Fitting a nanobody to the helical face of an HPt domain

A binder to this HPt domain-containing protein has to cover a helical surface of mixed chemistry. Leucine, isoleucine and methionine side chains lie close to positively charged lysine and arginine, while glycines leave stretches of backbone exposed. The problem is to shield the nonpolar groups from water without burying a charge that has no partner.

The target sequence is: MSKEETKIDVLLTTLWDRNLPLLRERLDTLDRAAAAAASGGHLPETLRSDALGIAHKLSGSLGMFGRHRGTEIAREMEAILRDMAPTDLPRLAVLAAELRSAVFPEG

The starting nanobody, which serves as the first lead, is: QLQLVETGGGLVKPGGSLRLSCVVSGFTSDDYTMAWVRQAPGKELEWVSDISSETGSIYYADSVKGRFTISTDNAKNTLYLQMSSLKPEDTAVYYCARIDFLPGSLSPYWGQGTQVTVSS

Predicted complex (target, then binder):
């Protein structure tokens, strides 16, 4: 590995490992938002706003941790949570599950 | 283009103090982490400390906890590492690093490093 790649590994590994509990909480929040949206009821505005902020943050961060598919999924979830088109809401549950798999590909 | 410049390194006796500075220039985000990472002669890189702009959370490696203090001065776009009770084991090149949490960012950004030598 080059010296530059080694520097990147040290910092990013440290941040990733330390922030795993927060990352799991964020994914759980996205799951709750997706479940609420899929029930045919209203997604509460506070939960939508939280989920939207999480999707936005993940779209900006996952790529540097090597989760490029996760970036794409987070962007799509962000768009759906922003626009709230009724035909797109059921897709949030599929995307939330795919996001969790993209973030934790080893299971 | 974002640039990081470290200063403040030098030669100091055991038990002494130094303050490292890292000046940030260029376009930056509001949501970032800044860090100090060091490399002693012949050793692997060691993460030292970082600070989050979003949460204000500060973390230290066990090897420096209680002796080093990380801080920022947003008005000067500067990150600091106050080092005290320095030991020969702290001898290293110290690098400043920054991660901007922006889609498409080229983070992490690194400075060129500043040498700290702790010797009798």
């Amino acid at each position: 590995m080059s010296k530059e790649e080694t520097k990147i590994d040290v910092l990013l590994t440290t941040l990733w490992d330390r922030n795993l509990p927060l990352l799991r909480e964020r994914l759980d929040t996205l799951d709750r938002a997706a479940a609420a949206a899929a029930s045919g009821g209203h997604l509460p505005e506070t939960l939508r706003s939280d989920a939207l902020g999480i999707a936005h943050k993940l779209s900006g961060s996952l790529g540097m941790f090597g989760r490029h598919r996760g970036t794409e999924i987070a962007r799509e979830m962000e768009a759906i949570l922003r626009d709230m088109a009724p035909t797109d809401l059921p897709r949030l549950a599929v995307l939330a599950a795919e996001l969790r798999s993209a973030v934790f590909p080893e299971g | 283009q974002l640039q990081l410049v470290e200063t403040g390194g030098g030669l100091v006796k055991p038990g002494g103090s130094l303050r490292l500075s890292c000046v940030v220039s260029g376009f930056t985000s509001d949501d970032y982490t800044m860090a100090w990472v060091r490399q002693a002669p012949g050793k692997e890189l060691e993460w030292v400390s970082d600070i989050s702009s979003e949460t204000g959370s500060i973390y230290y490696a066990d090897s420096v906890k209680g002796r080093f203090t990380i801080s920022t001065d947003n008005a000067k776009n500067t990150l600091y590492l106050q080092m005290s009770s320095l030991k020969p084991e702290d001898t290293a090149v110290y690098y400043c690093a920054r991660i901007d949490f922006l889609p498409g960012s080229l983070s992490p950004y690194w400075g060129q490093g500043t040498q700290v030598t702790v010797s009798s």

Residues are numbered sequentially along each chain, not by an antibody scheme. All structures and outcomes here are computed, so each verdict reflects a prediction and not a laboratory measurement.

In the starting complex, the nanobody's framework residues Leu45, Trp47, Tyr95 and Trp110 lie along the target's first helix. CDR2 forms salt bridges with target Arg18 and Lys57, and CDR3 reaches from the first helix to the segment around target Gly60 and Met64.

The first mutant carries two CDR3 swaps, leucine in place of Asp100 and tyrosine in place of Pro108, and is far less likely to bind than the starting design, by the model. Asp100 only grazes target Met64, whereas Pro108 rests against target Ile8 and Leu12. The mutant cannot be placed reliably on the target. Tyrosine may be too large for the proline's site, but the two swaps are not separated here.

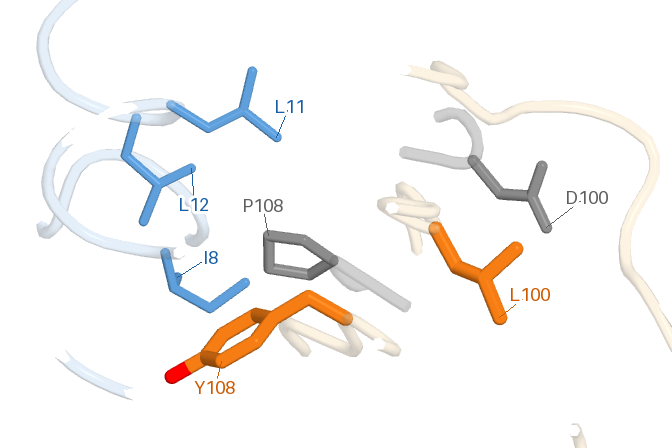
Leucine in place of Asp100 and tyrosine in place of Pro108, with old side chains gray, new ones orange, and target Ile8, Leu11 and Leu12 blue. Each close-up shows one of several predicted models, with close polar atoms joined by dashes; some don't hold up in repeat predictions, and the text doesn't count them.

With glycine in place of Ser105 and phenylalanine in place of Ser107, both in CDR3, predicted affinity is lower. Ser105 has no stable partner, and Ser107 just reaches target Met64. These sparse contacts do not explain the loss, and the mutant's position is uncertain. Added flexibility or added bulk could each disturb the loop.

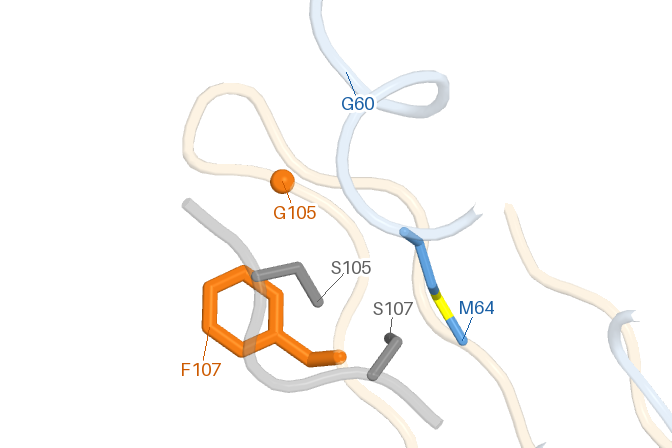
Glycine in place of Ser105 and phenylalanine in place of Ser107, near target Gly60 and Met64.

Leucine in place of Pro108, on its own, is predicted to impair binding severely. The proline's fit against target Ile8 and Leu12 gives way to no dependable arrangement. Since leucine is also nonpolar, the site seems to need something more particular, perhaps proline's compact ring or its restraint on the backbone.

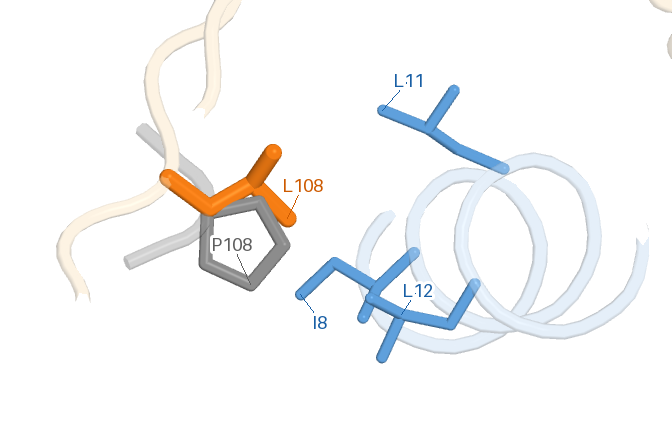
Leucine in place of Pro108, beside target Ile8, Leu11 and Leu12.

Tryptophan in place of Phe101, together with valine in place of Leu102, is predicted to improve binding. In this part of CDR3, phenylalanine lies against target Ser61 alone, while tryptophan also reaches Leu15, Met64 and Phe65. Valine brushes target Gly60 as leucine does, and the binder's Pro108 gains contact with target Met64. The larger indole ring plausibly helps by spanning nonpolar groups on two helices, although neither swap is tested alone. Both are carried forward in the current lead.

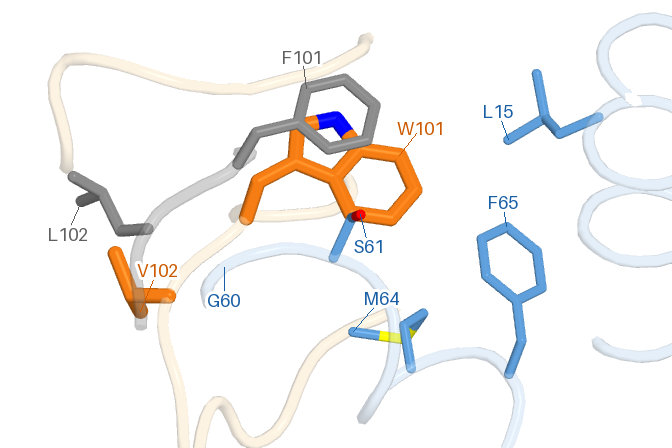
Tryptophan in place of Phe101 and valine in place of Leu102, with target Leu15, Gly60, Ser61, Met64 and Phe65.

Isoleucine in place of Pro108 makes this lead much less likely to bind, by the model. The proline sits against target Met64, and no trustworthy complex emerges for its replacement. Isoleucine branches close to the backbone, but apparently cannot reproduce the shape or constraint of the ring.

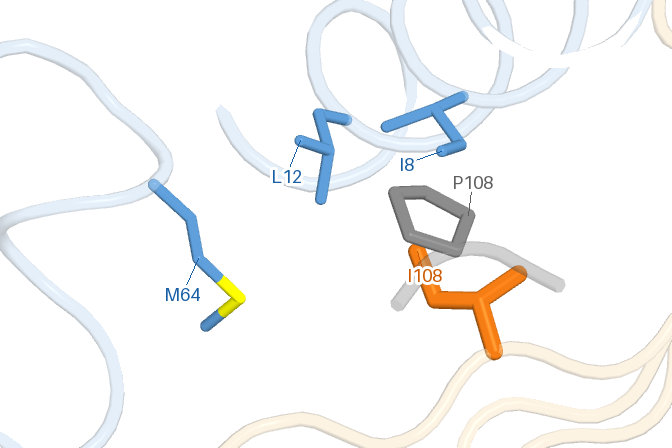
Isoleucine in place of Pro108, near target Ile8, Leu12 and Met64.

In CDR2, tyrosine in place of Asp50 is predicted to be strongly deleterious. The aspartate forms a salt bridge with target Arg18, whereas the mutant has no well-defined placement. A bulky neutral ring probably deprives the arginine of its countercharge and may also crowd it.

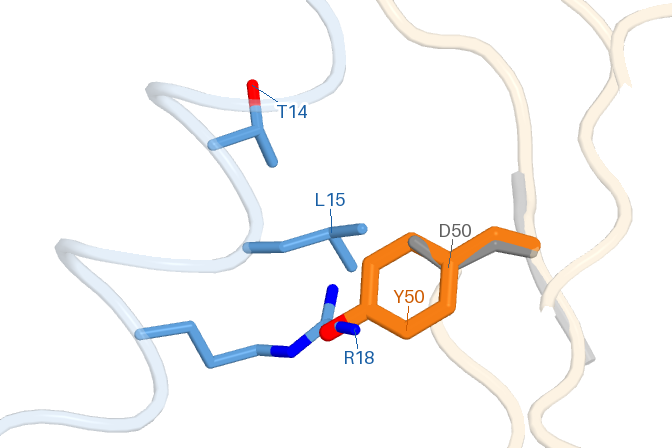
Tyrosine in place of Asp50, overlaid on the earlier design's pose, with target Thr14, Leu15 and Arg18.

Glutamine in place of both Trp101 and Pro103 gives a far lower predicted affinity. In the current lead, the tryptophan covers target Leu15, Ser61, Met64 and Phe65, and the proline meets target Gly60 and Arg75. The new contacts cannot be assigned with confidence. Flexible polar chains are likely to be poor substitutes for these rings, though the cost of each is unknown.

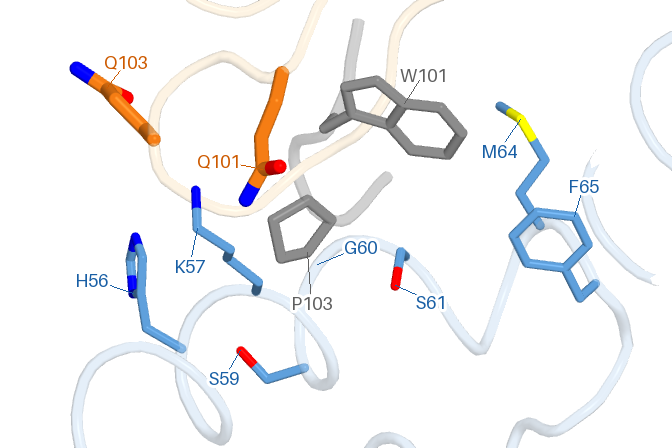
Glutamine in place of Trp101 and Pro103, among target residues including Lys57, Gly60, Ser61, Met64 and Phe65.

Histidine in place of Ser105 is predicted to improve binding greatly. Serine has no lasting contact, and histidine only skims target Met64, too little to explain the gain directly. Elsewhere, the binder's Val102 gains a backbone-to-backbone hydrogen bond with target Gly60, its Leu106 settles on target Gly63, and its Leu45 reaches target Val10. Histidine may therefore favor a loop conformation that seats its neighbors better. This mutant becomes the current lead.

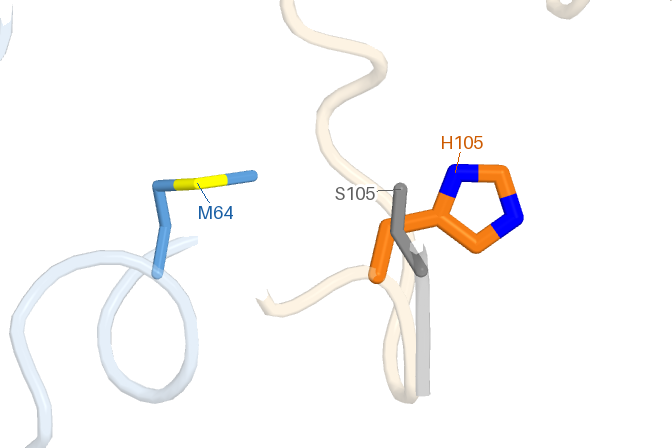
Histidine in place of Ser105, beside target Met64.

A mutant with methionine in place of Trp101 and histidine in place of Val102 is far less likely to bind, by the model. Methionine keeps only target Ser61 among the tryptophan's partners, histidine lacks the hydrogen bond to target Gly60, and the binder's Leu106 leaves target His68. New contacts appear, from binder Thr33 to target Leu15 and from binder His105 to target Met64, along with a salt bridge from binder Glu54 to target Arg26. They seem insufficient to offset the losses.

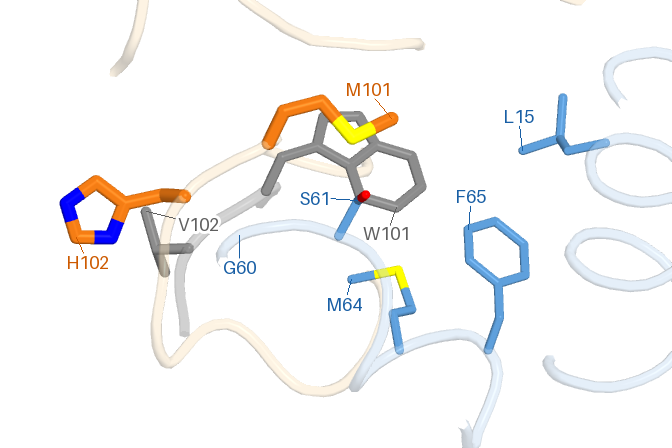
Methionine in place of Trp101 and histidine in place of Val102, with target Leu15, Gly60, Ser61, Met64 and Phe65.

Predicted affinity for methionine in place of Asp100 with serine in place of Pro108 is much lower than for the current lead. Asp100 is marginal to the interface, but Pro108 now nestles among target Ile8, Leu11, Leu12 and Met64. The mutant finds no convincing orientation. A polar serine would suit that nonpolar patch poorly, although the methionine may contribute too.

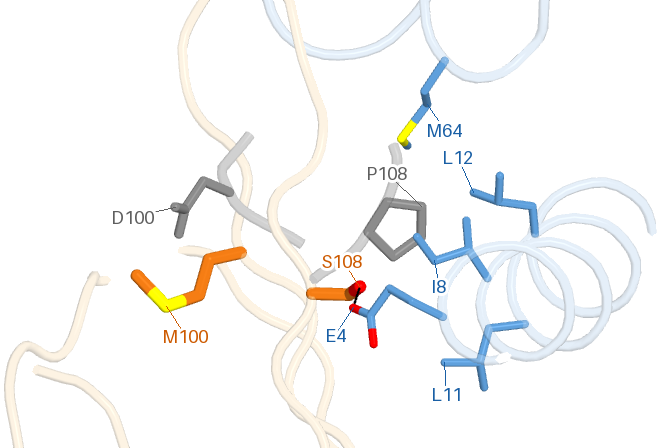
Methionine in place of Asp100 and serine in place of Pro108, with target Glu4, Ile8, Leu11, Leu12 and Met64.

Asparagine in place of Leu106, in CDR3, is predicted to impair binding severely. Leucine lies over target Gly63 and His68, while asparagine holds no consistent contact, and the hydrogen bond from binder Val102 to target Gly60 disappears as well. The two side chains are of broadly similar size, which suggests that nonpolar surface here helps hold the loop against the helix.

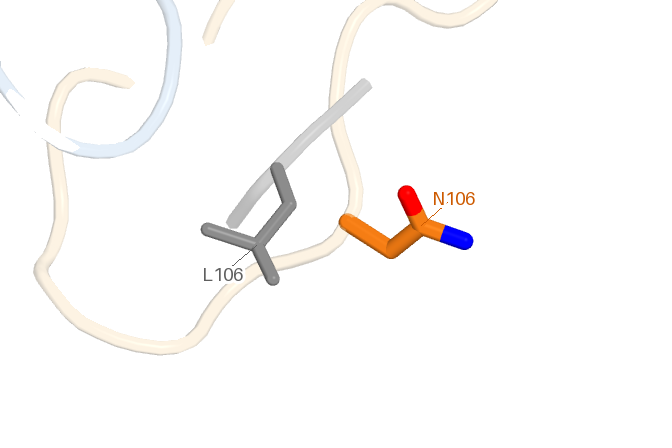
Asparagine in place of Leu106, with the earlier binder overlaid on the new pose and no target residue near enough to draw.

Combining proline in place of Tyr59 in CDR2 with arginine in place of Ser107 in CDR3 is predicted to be highly deleterious. Tyr59 leans on target Arg18, and Ser107 lightly touches target Ile8 and Met64. With no reliable mutant complex, the cause remains open: proline could distort the strand, and arginine could bring charge to a nonpolar surface.

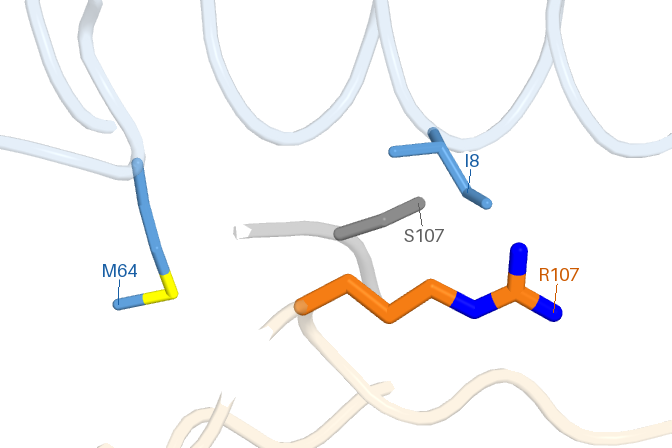
Arginine in place of Ser107, near target Ile8 and Met64.

At the base of CDR3, tyrosine in place of Ala97 makes binding much less likely, by the model. Alanine makes only glancing contact with target Leu11, and the mutant's placement is unresolved. A light contact need not mean spare room, and the ring may crowd neighboring side chains.

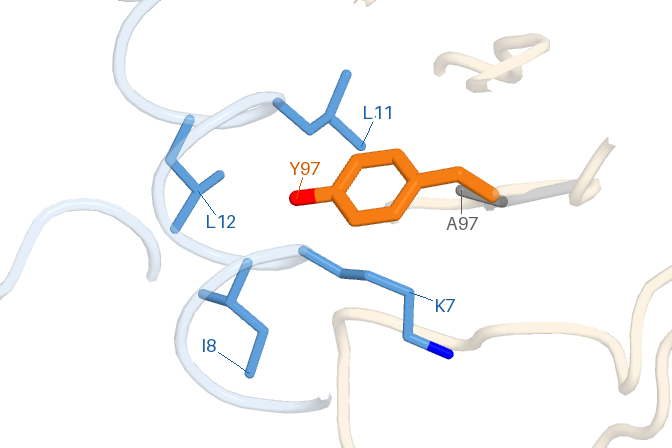
Tyrosine in place of Ala97, overlaid on the earlier design's pose, with target Lys7, Ile8, Leu11 and Leu12.

Phenylalanine in place of Tyr59 is predicted to be about neutral. Either ring rests on target Arg18, so the hydroxyl appears dispensable. The binder's Leu45 loses contact with target Val10 at no evident cost, and the current lead keeps its tyrosine.

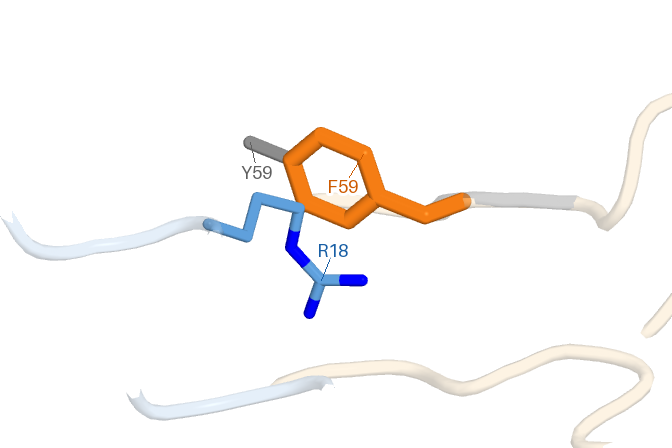
Phenylalanine in place of Tyr59, beside target Arg18.

With tyrosine in place of Asp31 in CDR1 and threonine in place of Asp50 in CDR2, predicted affinity falls sharply. The aspartates form salt bridges with target Lys57 and Arg18, respectively, and the mutant yields no credible bound arrangement. Lost charge pairing is a likely cause, consistent with the earlier swap at Asp50, but the share due to Asp31 is not isolated.

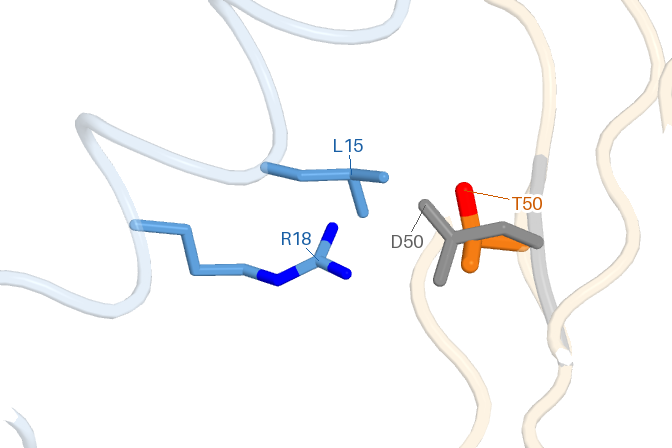
Threonine in place of Asp50, overlaid on the earlier design's pose, with target Leu15 and Arg18.

Tyrosine in place of Leu106 leaves predicted affinity essentially unchanged. The ring covers target Gly63 and His68 just as leucine does. Set beside the asparagine result, this suggests that either an aliphatic or an aromatic surface can serve. The swap is not carried forward.

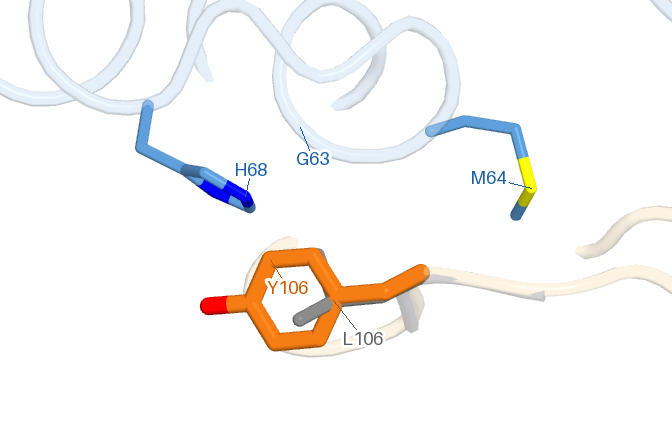
Tyrosine in place of Leu106, with target Gly63, Met64 and His68.

Pairing phenylalanine in place of Tyr59 with leucine in place of Ala97 is predicted to impair binding greatly. Phenylalanine stays on target Arg18, but leucine loses alanine's faint contact with target Leu11, and the nanobody shifts. Its Trp47 gains target Leu11 and Leu15, and its Asp31 presses against target Lys57, while its Ala35 leaves target Leu11 and its Leu45 leaves target Thr6 and Val10. Because the phenylalanine alone is neutral, extra bulk at position 97 is the probable cause.

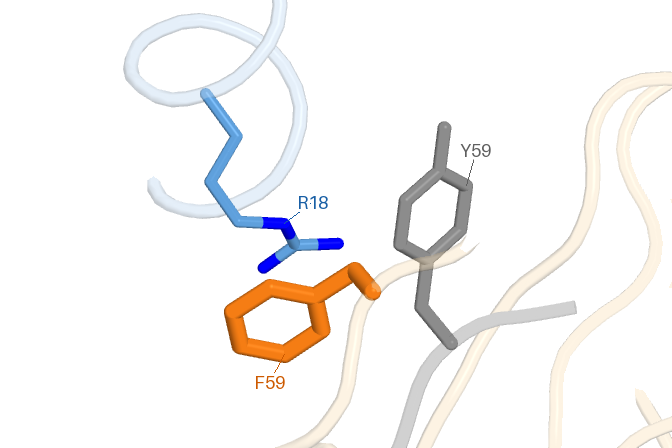
Phenylalanine in place of Tyr59 in the double mutant, with target Arg18.

Proline in place of Tyr59 with glutamine in place of Pro108 is far less likely to bind, by the model. The swaps remove one ring from target Arg18 and another from the patch of target Ile8, Leu11, Leu12 and Met64, leaving the complex poorly defined. Either could be responsible, though the result agrees with the other replacements of Pro108.

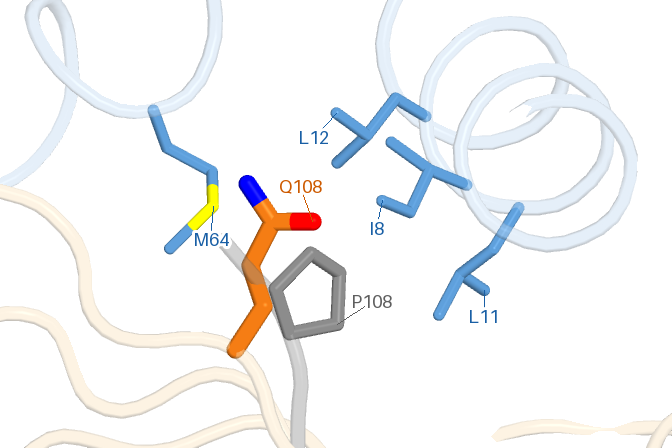
Glutamine in place of Pro108, overlaid on the earlier design's pose, with target Ile8, Leu11, Leu12 and Met64.

Glutamate in place of Val102 and isoleucine in place of Leu106 are together predicted to be deleterious. The hydrogen bond to target Gly60 gives way to a slight touch, and isoleucine only grazes target Gly63, Met64 and His68, where leucine sits firmly on Gly63 and His68. The loop seems to fit less closely, whether because of the new charge or the altered branching.

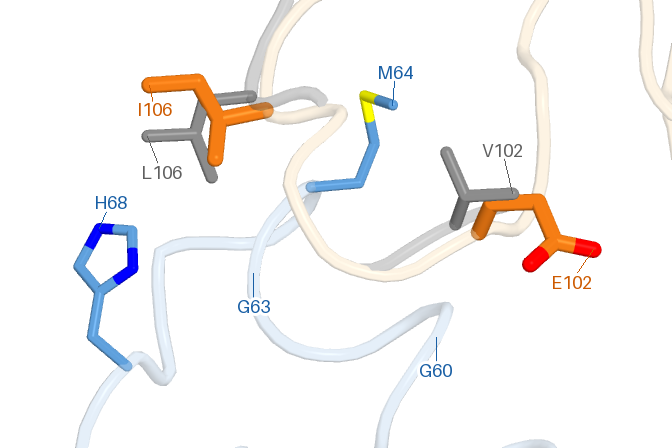
Glutamate in place of Val102 and isoleucine in place of Leu106, with target Gly60, Gly63, Met64 and His68.

The best design overall carries tryptophan in place of Phe101, valine in place of Leu102 and histidine in place of Ser105. Its interface is modelled with confidence, and it is predicted to be far more likely to bind than the starting nanobody.

Its sequence is: QLQLVETGGGLVKPGGSLRLSCVVSGFTSDDYTMAWVRQAPGKELEWVSDISSETGSIYYADSVKGRFTISTDNAKNTLYLQMSSLKPEDTAVYYCARIDWVPGHLSPYWGQGTQVTVSS

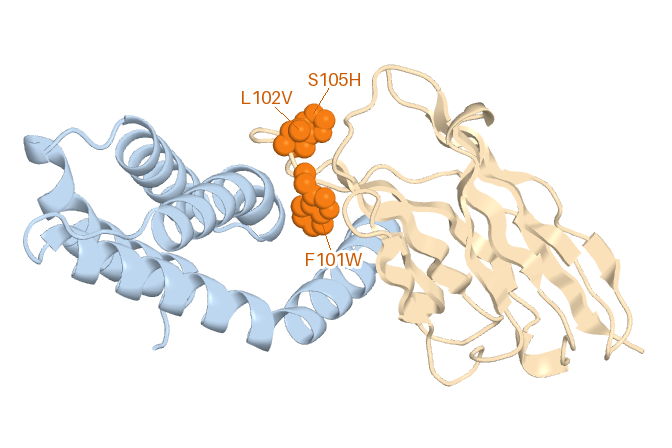
The whole final complex, with the target pale blue, the binder pale orange, and side chains that differ from the start as orange spheres.

For this target, the predictions favor a CDR3 that fits closely over the nonpolar surface of both helices. They favor tryptophan at binder position 101 across target Leu15, Met64 and Phe65, proline at 108 against target Ile8, Leu11, Leu12 and Met64, and leucine or tyrosine at 106 over target Gly63 and His68. Histidine is preferred to serine at 105, apparently for indirect reasons, and accompanies a backbone hydrogen bond from binder Val102 to target Gly60. Around this core, the favored design meets target Arg18 with Asp50 and an aromatic ring at 59, and target Lys57 with Asp31 and Glu54, although those two acids and the framework contacts are not tested individually. The predictions argue against replacing Pro108 even with another nonpolar residue, enlarging Ala97, removing the charge at 50, or putting a small polar side chain at 106. On the evidence of paired swaps, they also discourage trading the ring at 101 for a flexible chain.